# Fitting a minibinder to a MoaD family protein

The surface this binder covers is a patch of beta strands, rich in leucine and bordered by charged side chains, helical segments and loops. It belongs to a MoaD family protein from Vulcanisaeta, and the sequence shown may be just one domain. The binder, 64 residues long, lays two helices across it.

Target sequence: MKIYVKFLTLLYEMTKTLRTEIELPDGATLLDLIRKIDNAIYPGFSKVILDCNNKIKDKFLVLINGRSPDFLNGVDTKLSDGDEVTFLPHCGVA

Starting binder: MSAKEVAKIIREQTEEIPELIGQILRNAPPEEPEKAAEIIASIMKAQAVFVERMLERAKEEENQ

Here is the predicted structure of the unmutated complex.
Amino acid sequence: MKIYVKFLTLLYEMTKTLRTEIELPDGATLLDLIRKIDNAIYPGFSKVILDCNNKIKDKFLVLINGRSPDFLNGVDTKLSDGDEVTFLPHCGVA
Amino acid sequence: MSAKEVAKIIREQTEEIPELIGQILRNAPPEEPEKAAEIIASIMKAQAVFVERMLERAKEEENQ
Repeated sequence: MKIYVKFLTLLYEMTKTLRTEIELPDGATLLDLIRKIDNAIYPGFSKVILDCNNKIKDKFLVLINGRSPDFLNGVDTKLSDGDEVTFLPHCGVA
Repeated sequence: MSAKEVAKIIREQTEEIPELIGQILRNAPPEEPEKAAEIIASIMKAQAVFVERMLERAKEEENQ
């Protein structure tokens, strides 16, 4: 299946990529996508984004078709063909 | 990086934001409307910081 990935602001600067398409097996999760980015786009991406428990760090925001995985299944959320996943910094945490 | 390159980058990033906001609003769970607003506010802040950083880079190139 094909996933559309966007990197905004700080993460655009880090990856040097605004938009890319990532091919994943059917049934792949958000975690699988993040790991694929390590191999395809920026080595160490998962280490920047995830903590030691494989949870998205509070200083980053990930959106799947505009929805936070916190309301889904976190990094274990299954993706669908044509999903749009956006990575950016989370600003506004006090 | 030149002012022309900076303007292009800012435009490309800015052009993504209306579609993303639209997705957030269309797909927001109705029981948590303030979450959608918080996410949108975070996006706007991140963009403002990015724009300032990019303008700083253009200024430094000009002063070389």

Nothing here has been measured: the structures and all effects on binding are a model's predictions. Each mutant is made from the working design, the best one so far.

## The edges of the binding face

What happens with P29R in the binder's connecting loop, plus K35A and Q47N in helix 2?

Result: Predicted affinity is about the same, and the changes are not kept. Arg29 rests against the target's Arg67, which proline only grazed. That brings like charges together, although the binder's Glu32 gains a salt bridge to Arg67, so the effects may offset. Ala35 still meets the target's Phe71, and position 47 stays in marginal contact with its Thr9.

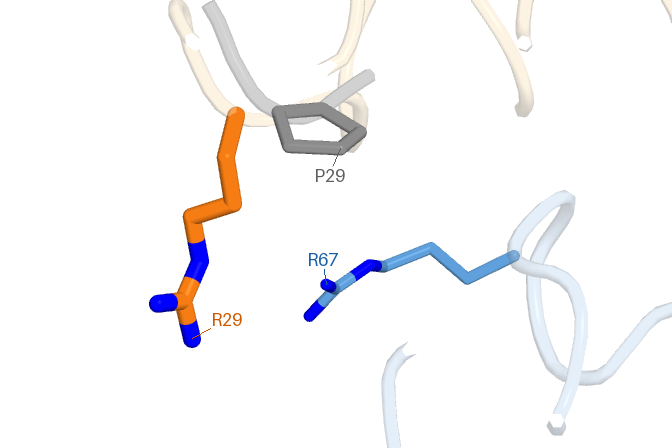
P29R beside the target's Arg67, with the old side chain gray, the new one orange and target residues blue. Throughout, dashed lines are the polar contacts of just the one model drawn; the text follows the consensus of the predictions, so the two can differ.

What does F50R do in helix 2?

Result: A large predicted loss, so Phe50 stays. Its ring lies against the target's Thr9, Tyr12 and Glu13. The mutant cannot be placed reliably on the target, leaving no new contacts to interpret. Arginine might seem a good partner for Glu13, but this site probably depends on the broad nonpolar face of the ring.

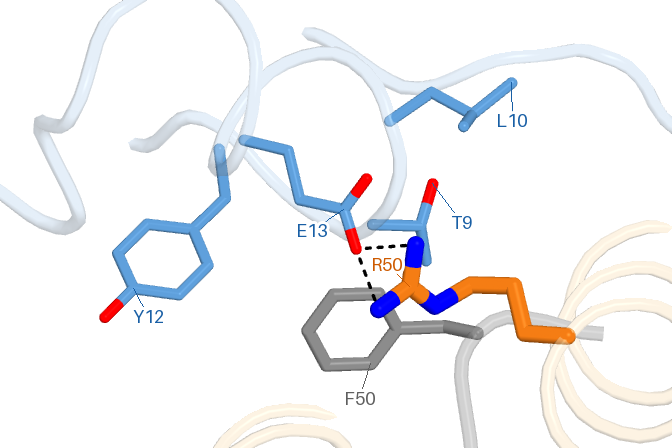
F50R with the target's Thr9, Leu10, Tyr12 and Glu13.

## The strands and their neighbouring loops

How does the binder fare with E19D in helix 1 and K45R in helix 2?

Result: The pair is predicted to be tolerated, and the working design stands. The shorter Asp19 loses a salt bridge to the target's Lys6 but also escapes the like charge of its Glu84, perhaps an even trade. Arg45 keeps lysine's contact with the target's Cys91 and adds a hydrogen bond to that residue's backbone.

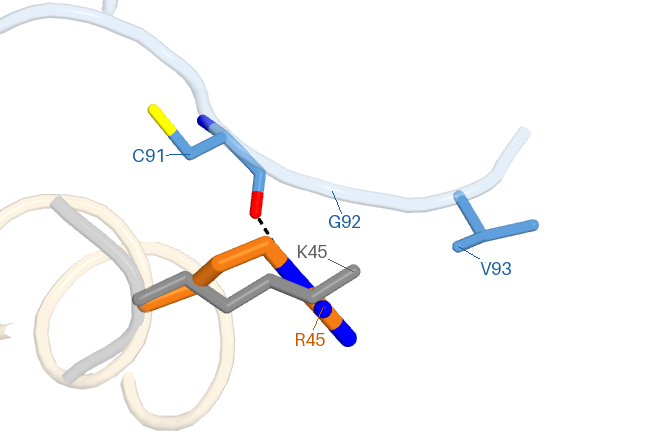
K45R with the target's Cys91, Gly92 and Val93.

And if K45R comes with Q13N in helix 1?

Result: Computed binding holds steady, and neither change is adopted. Asn13, one carbon shorter than glutamine, keeps the hydrogen bond to the backbone of the target's Thr9 and the contact with Tyr12, but gives up Leu8. Arg45 again lies against the target's Cys91, this time hydrogen bonding to the backbone of Gly92.

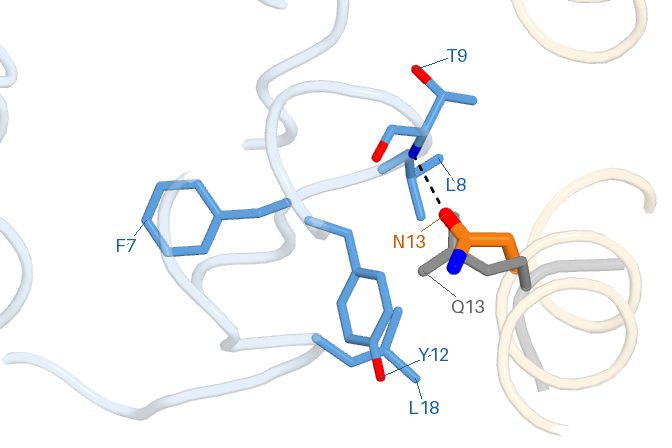
Q13N among the target's Leu8, Thr9 and Tyr12.

What follows from L20K in helix 1?

Result: Predicted affinity is lower, and leucine is retained. Leu20 sits on the target's strand residues Leu63 and Thr86. Lysine preserves both contacts and even adds a salt bridge to the target's Glu84 and a hydrogen bond to Thr86. However, it brings a positive charge near the target's Lys6. That repulsion, with the cost of partly burying a charge, plausibly outweighs the new bonds.

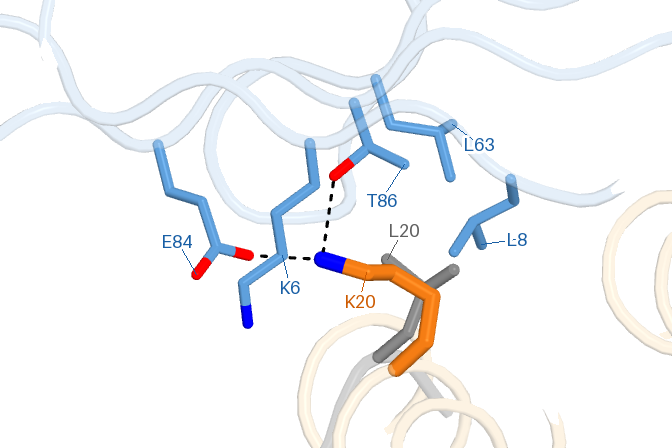
L20K with the target's Lys6, Leu63, Glu84 and Thr86.

## Along the binder's second helix

What does K35A do on its own?

Result: There is no clear predicted gain or loss, so Lys35 remains. Both lysine and alanine touch the target's Phe71. This suggests that the part of the side chain nearest the backbone is enough here, and that the charged tip contributes little.

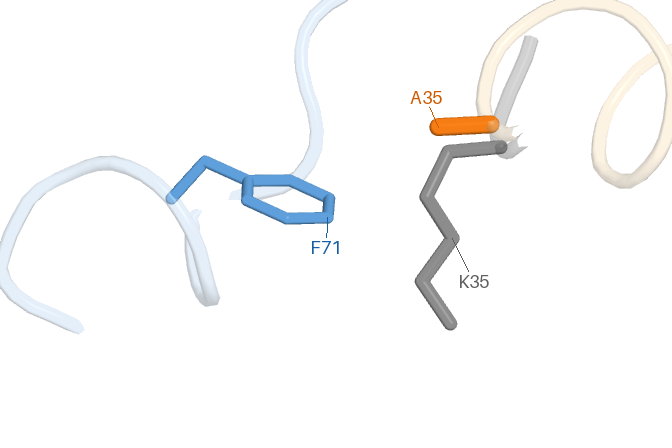
K35A next to the target's Phe71.

How do P29R, K45R and Q47N behave together?

Result: The mutant matches the working design in silico and is set aside. Arg29 meets the target's Arg67, Arg45 hydrogen bonds to the backbone of its Cys91, and Asn47 only brushes its Thr9. The binder's Glu19 and Glu32 gain salt bridges to the target's Arg19 and Arg67, respectively. Added polar contacts need not pay, possibly because water already satisfies these groups in the separate proteins.

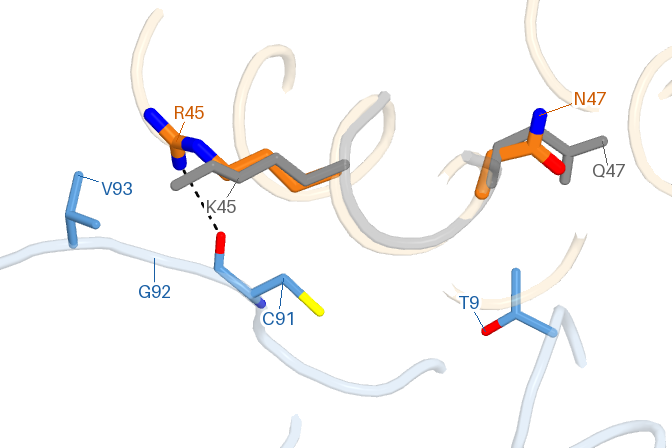
K45R and Q47N with the target's Thr9, Cys91, Gly92 and Val93.

What about I24V in helix 1, with P33R and K45R in helix 2?

Result: A predicted gain, and all three changes enter the working design. The smaller Val24 stays on the target's Gly66 but leaves its Leu63. Arg45 extends over the target's Cys91 and Val93, and the binder's Glu32 pairs with the target's Arg67. Arg33 makes no lasting contact, though replacing proline may steady the helix. Both K45R and the Glu32 salt bridge have appeared in neutral mutants, and no single change can take the credit.

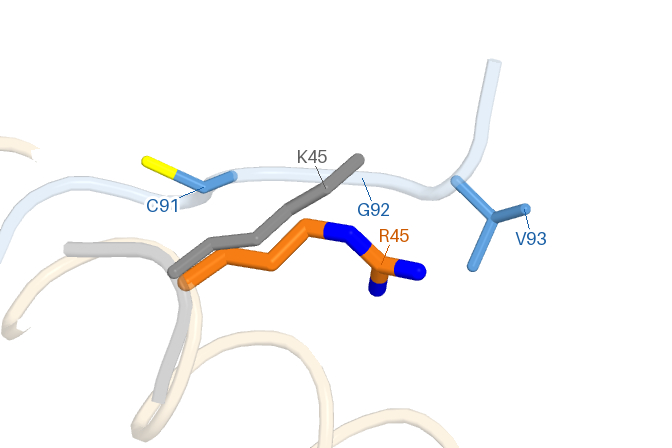
K45R alongside the target's Cys91, Gly92 and Val93.

What if R45D then reverses the charge at that position?

Result: Computed binding goes down, and Arg45 is kept. Arginine covers the target's Cys91 and Val93, whereas aspartate scarcely reaches Cys91. Since lysine also makes contact here, a long side chain seems to suit this loop, although length and charge change together and cannot be separated.

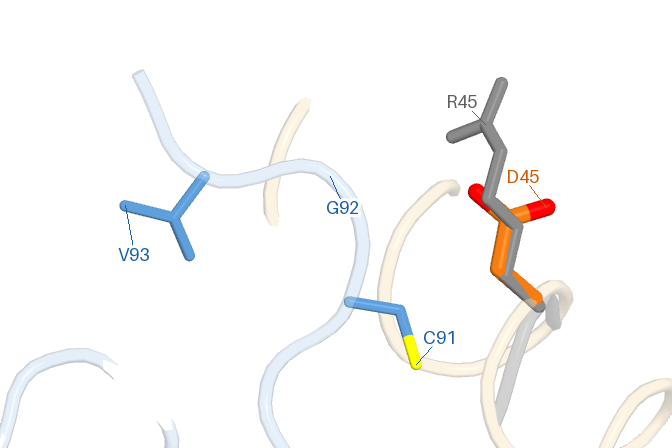
R45D with the target's Cys91, Gly92 and Val93.

## At and behind the interface margin

What comes of I17A in helix 1, with E38R and A48R in helix 2?

Result: This mutant underperforms in silico and is dropped. Ala17 loses isoleucine's faint contact with the target's Leu8, while positions 38 and 48 have no consistent contact before or after. The contacts explain little. Poorer packing within the binder or the added positive charge could be responsible.

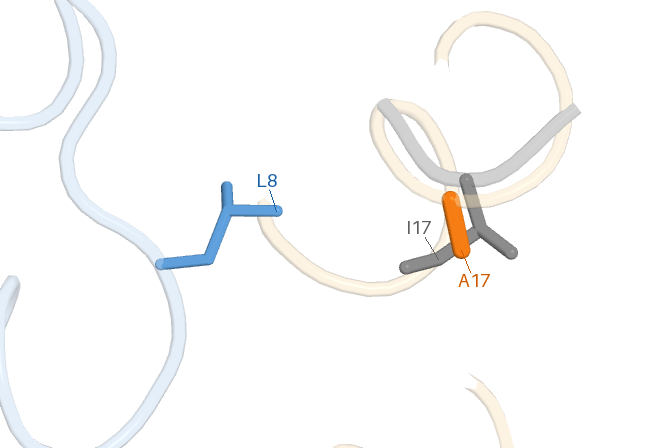
I17A near the target's Leu8.

What is the effect of P18N in helix 1?

Result: Predicted affinity is higher, and Asn18 is carried forward. Neither residue engages the target steadily, so contacts do not account for the gain. Proline lacks the backbone amide hydrogen that a helix uses for bonding, and removing it may settle the stretch carrying the binder's Glu16, Glu19 and Leu20.

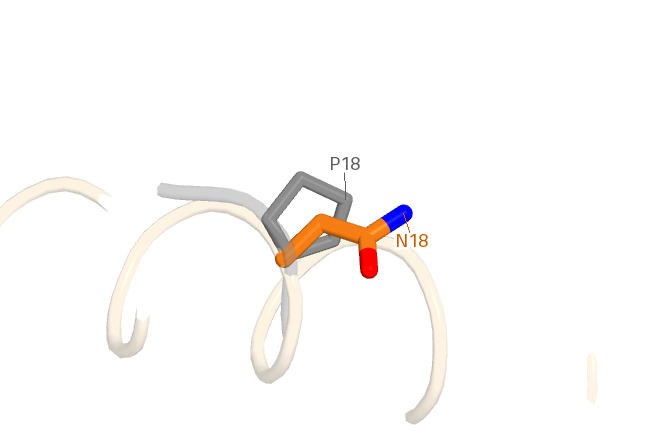
P18N, with no target residue close enough to be drawn.

## The polar rim

How does the design respond to Q23N in helix 1 and P29R in the loop?

Result: Computed binding goes up, and both changes join the working design. Asn23 keeps the hydrogen bond to the target's Glu84 but gives up glutamine's contact with Asn65 and its bond to the Gly66 backbone. Arg29 lies against the target's Arg67 despite their like charges, as flat arginine groups can. The binder's Glu16 also leaves the target's Leu8. These shifts offer no clear explanation, and neither change is tested alone.

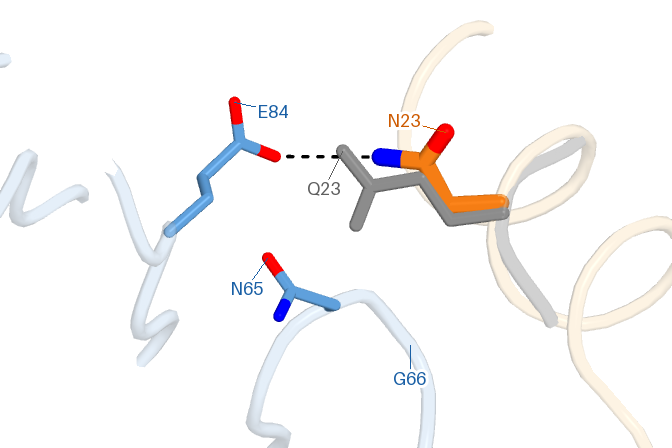
Q23N with the target's Asn65, Gly66 and Glu84.

Where do E31G, R53M and A58V, all in helix 2, lead?

Result: Predicted affinity is essentially unchanged, and none is retained. Arg53 loses its salt bridge to the target's Glu13, and the methionine replacing it finds the target's Leu10, a nonpolar contact that may compensate. Position 31 only skims the target's Phe71 either way, and position 58 has no regular partner.

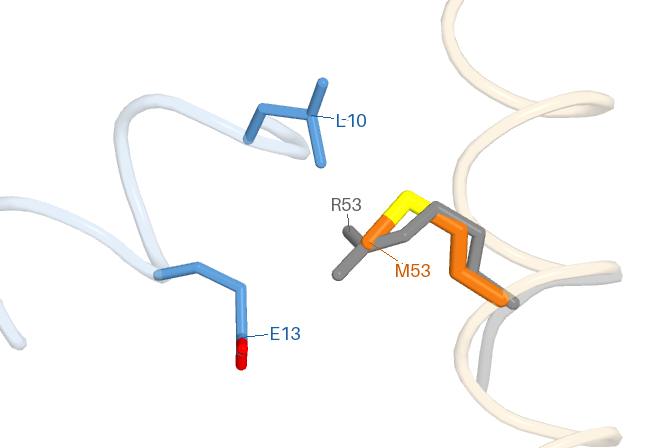
R53M with the target's Leu10 and Glu13.

And what does R53M do by itself?

Result: It is predicted to be tolerated, without an advantage, so Arg53 stays. Met53 lies against the target's Leu10 and Glu13. With the change isolated, it appears that packing can stand in for this salt bridge.

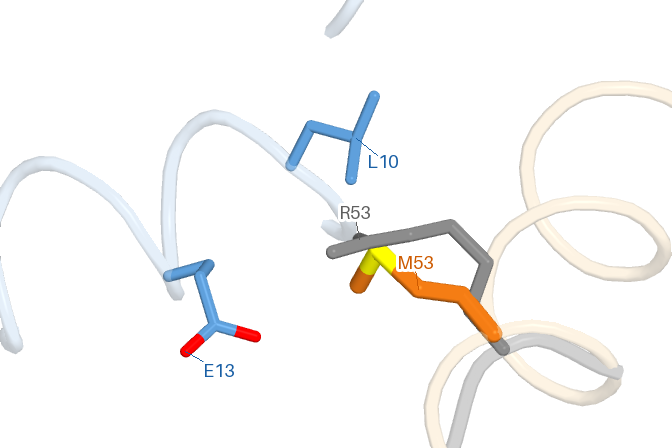
R53M alone, beside the target's Leu10 and Glu13.

What happens with Q13N and N23Q in helix 1, plus E32D in helix 2?

Result: The combination is predicted to be damaging and is discarded. Gln23 recovers its earlier contacts, but Asn13 loses the target's Leu8 and Tyr12, keeping only the bond to the Thr9 backbone. Asp32 gives up glutamate's salt bridge to the target's Arg67 and its contact with Phe71. Packing elsewhere shifts in both directions. Reduced reach at positions 13 and 32 is a plausible cause, though Q13N was tolerated in an earlier pairing and undoing Q23N may also matter.

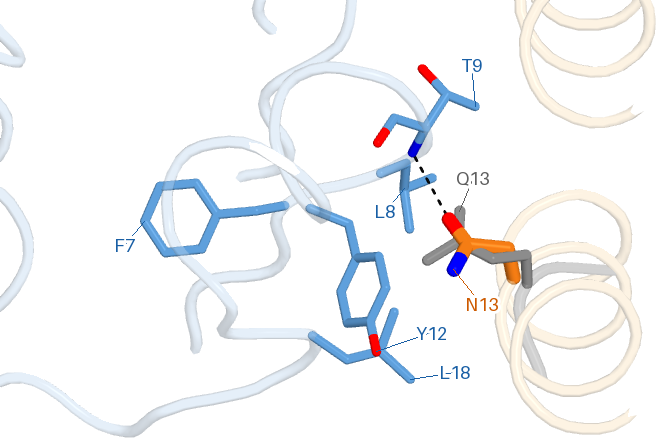
Q13N with the target's Leu8, Thr9 and Tyr12.

How does K35A fare in the current working design?

Result: Computed binding stays level, and the change is not kept. Alanine again preserves the contact with the target's Phe71, supporting the inference that lysine's charge is dispensable here.

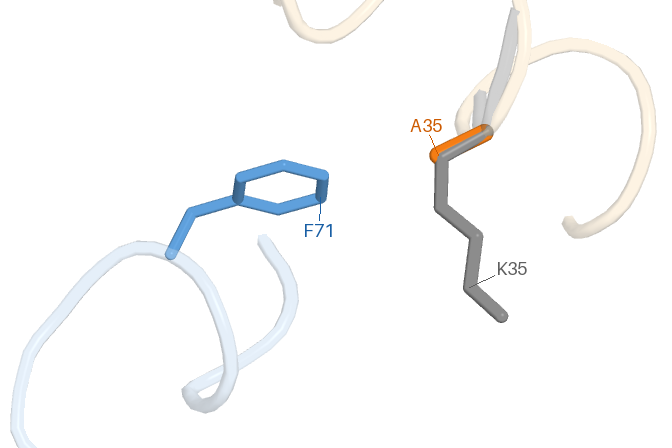
K35A beside the target's Phe71.

## The whole interface

The best design carries P18N, Q23N, I24V, P29R, P33R and K45R. It outperforms the starting binder in silico by a wide margin, and its interface is modelled with confidence.

Final binder: MSAKEVAKIIREQTEEINELIGNVLRNARPEEREKAAEIIASIMRAQAVFVERMLERAKEEENQ

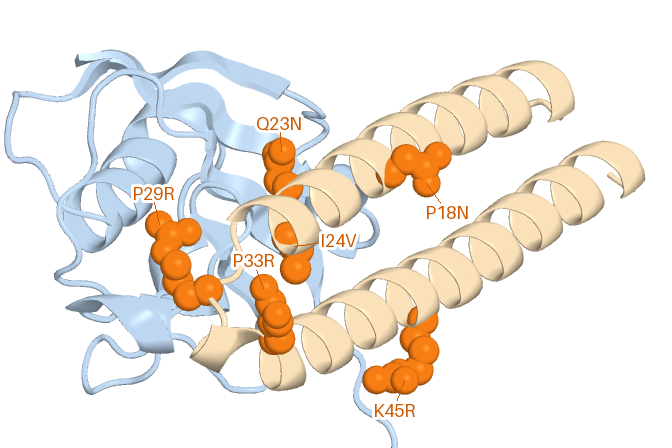
The final complex, with the target pale blue, the binder pale orange and side chains that differ from the start as orange spheres.

The predictions favor a binder with nonpolar anchors. Phe50 supplies an aromatic ring for the target's Thr9, Tyr12 and Glu13, and Leu20 an uncharged side chain for its Leu63 and Thr86. The binder's Ile9, Ile39, Ile43 and Ala46 extend this packing, though they are untested. At binder position 45, a long, positive side chain suits the target's Cys91 loop.

Around these anchors, the favored design pairs Glu16, Glu19 and Glu32 with the target's Lys6, Arg19 and Arg67, and sets Arg53 and Arg57 against its Glu13. The amides of the binder's Gln13 and Asn23 hydrogen bond to the target's Thr9 backbone and Glu84, respectively. There is some latitude, since position 35 accepts alanine and position 53 methionine.

The predictions argue against arginine at binder position 50, lysine at 20, aspartate at 45 and proline at 18, and less certainly against shortening residues 13 and 32 together. Overall, they favor preserving the nonpolar contacts, and probably the regularity of the helices behind them, over simply adding salt bridges and hydrogen bonds.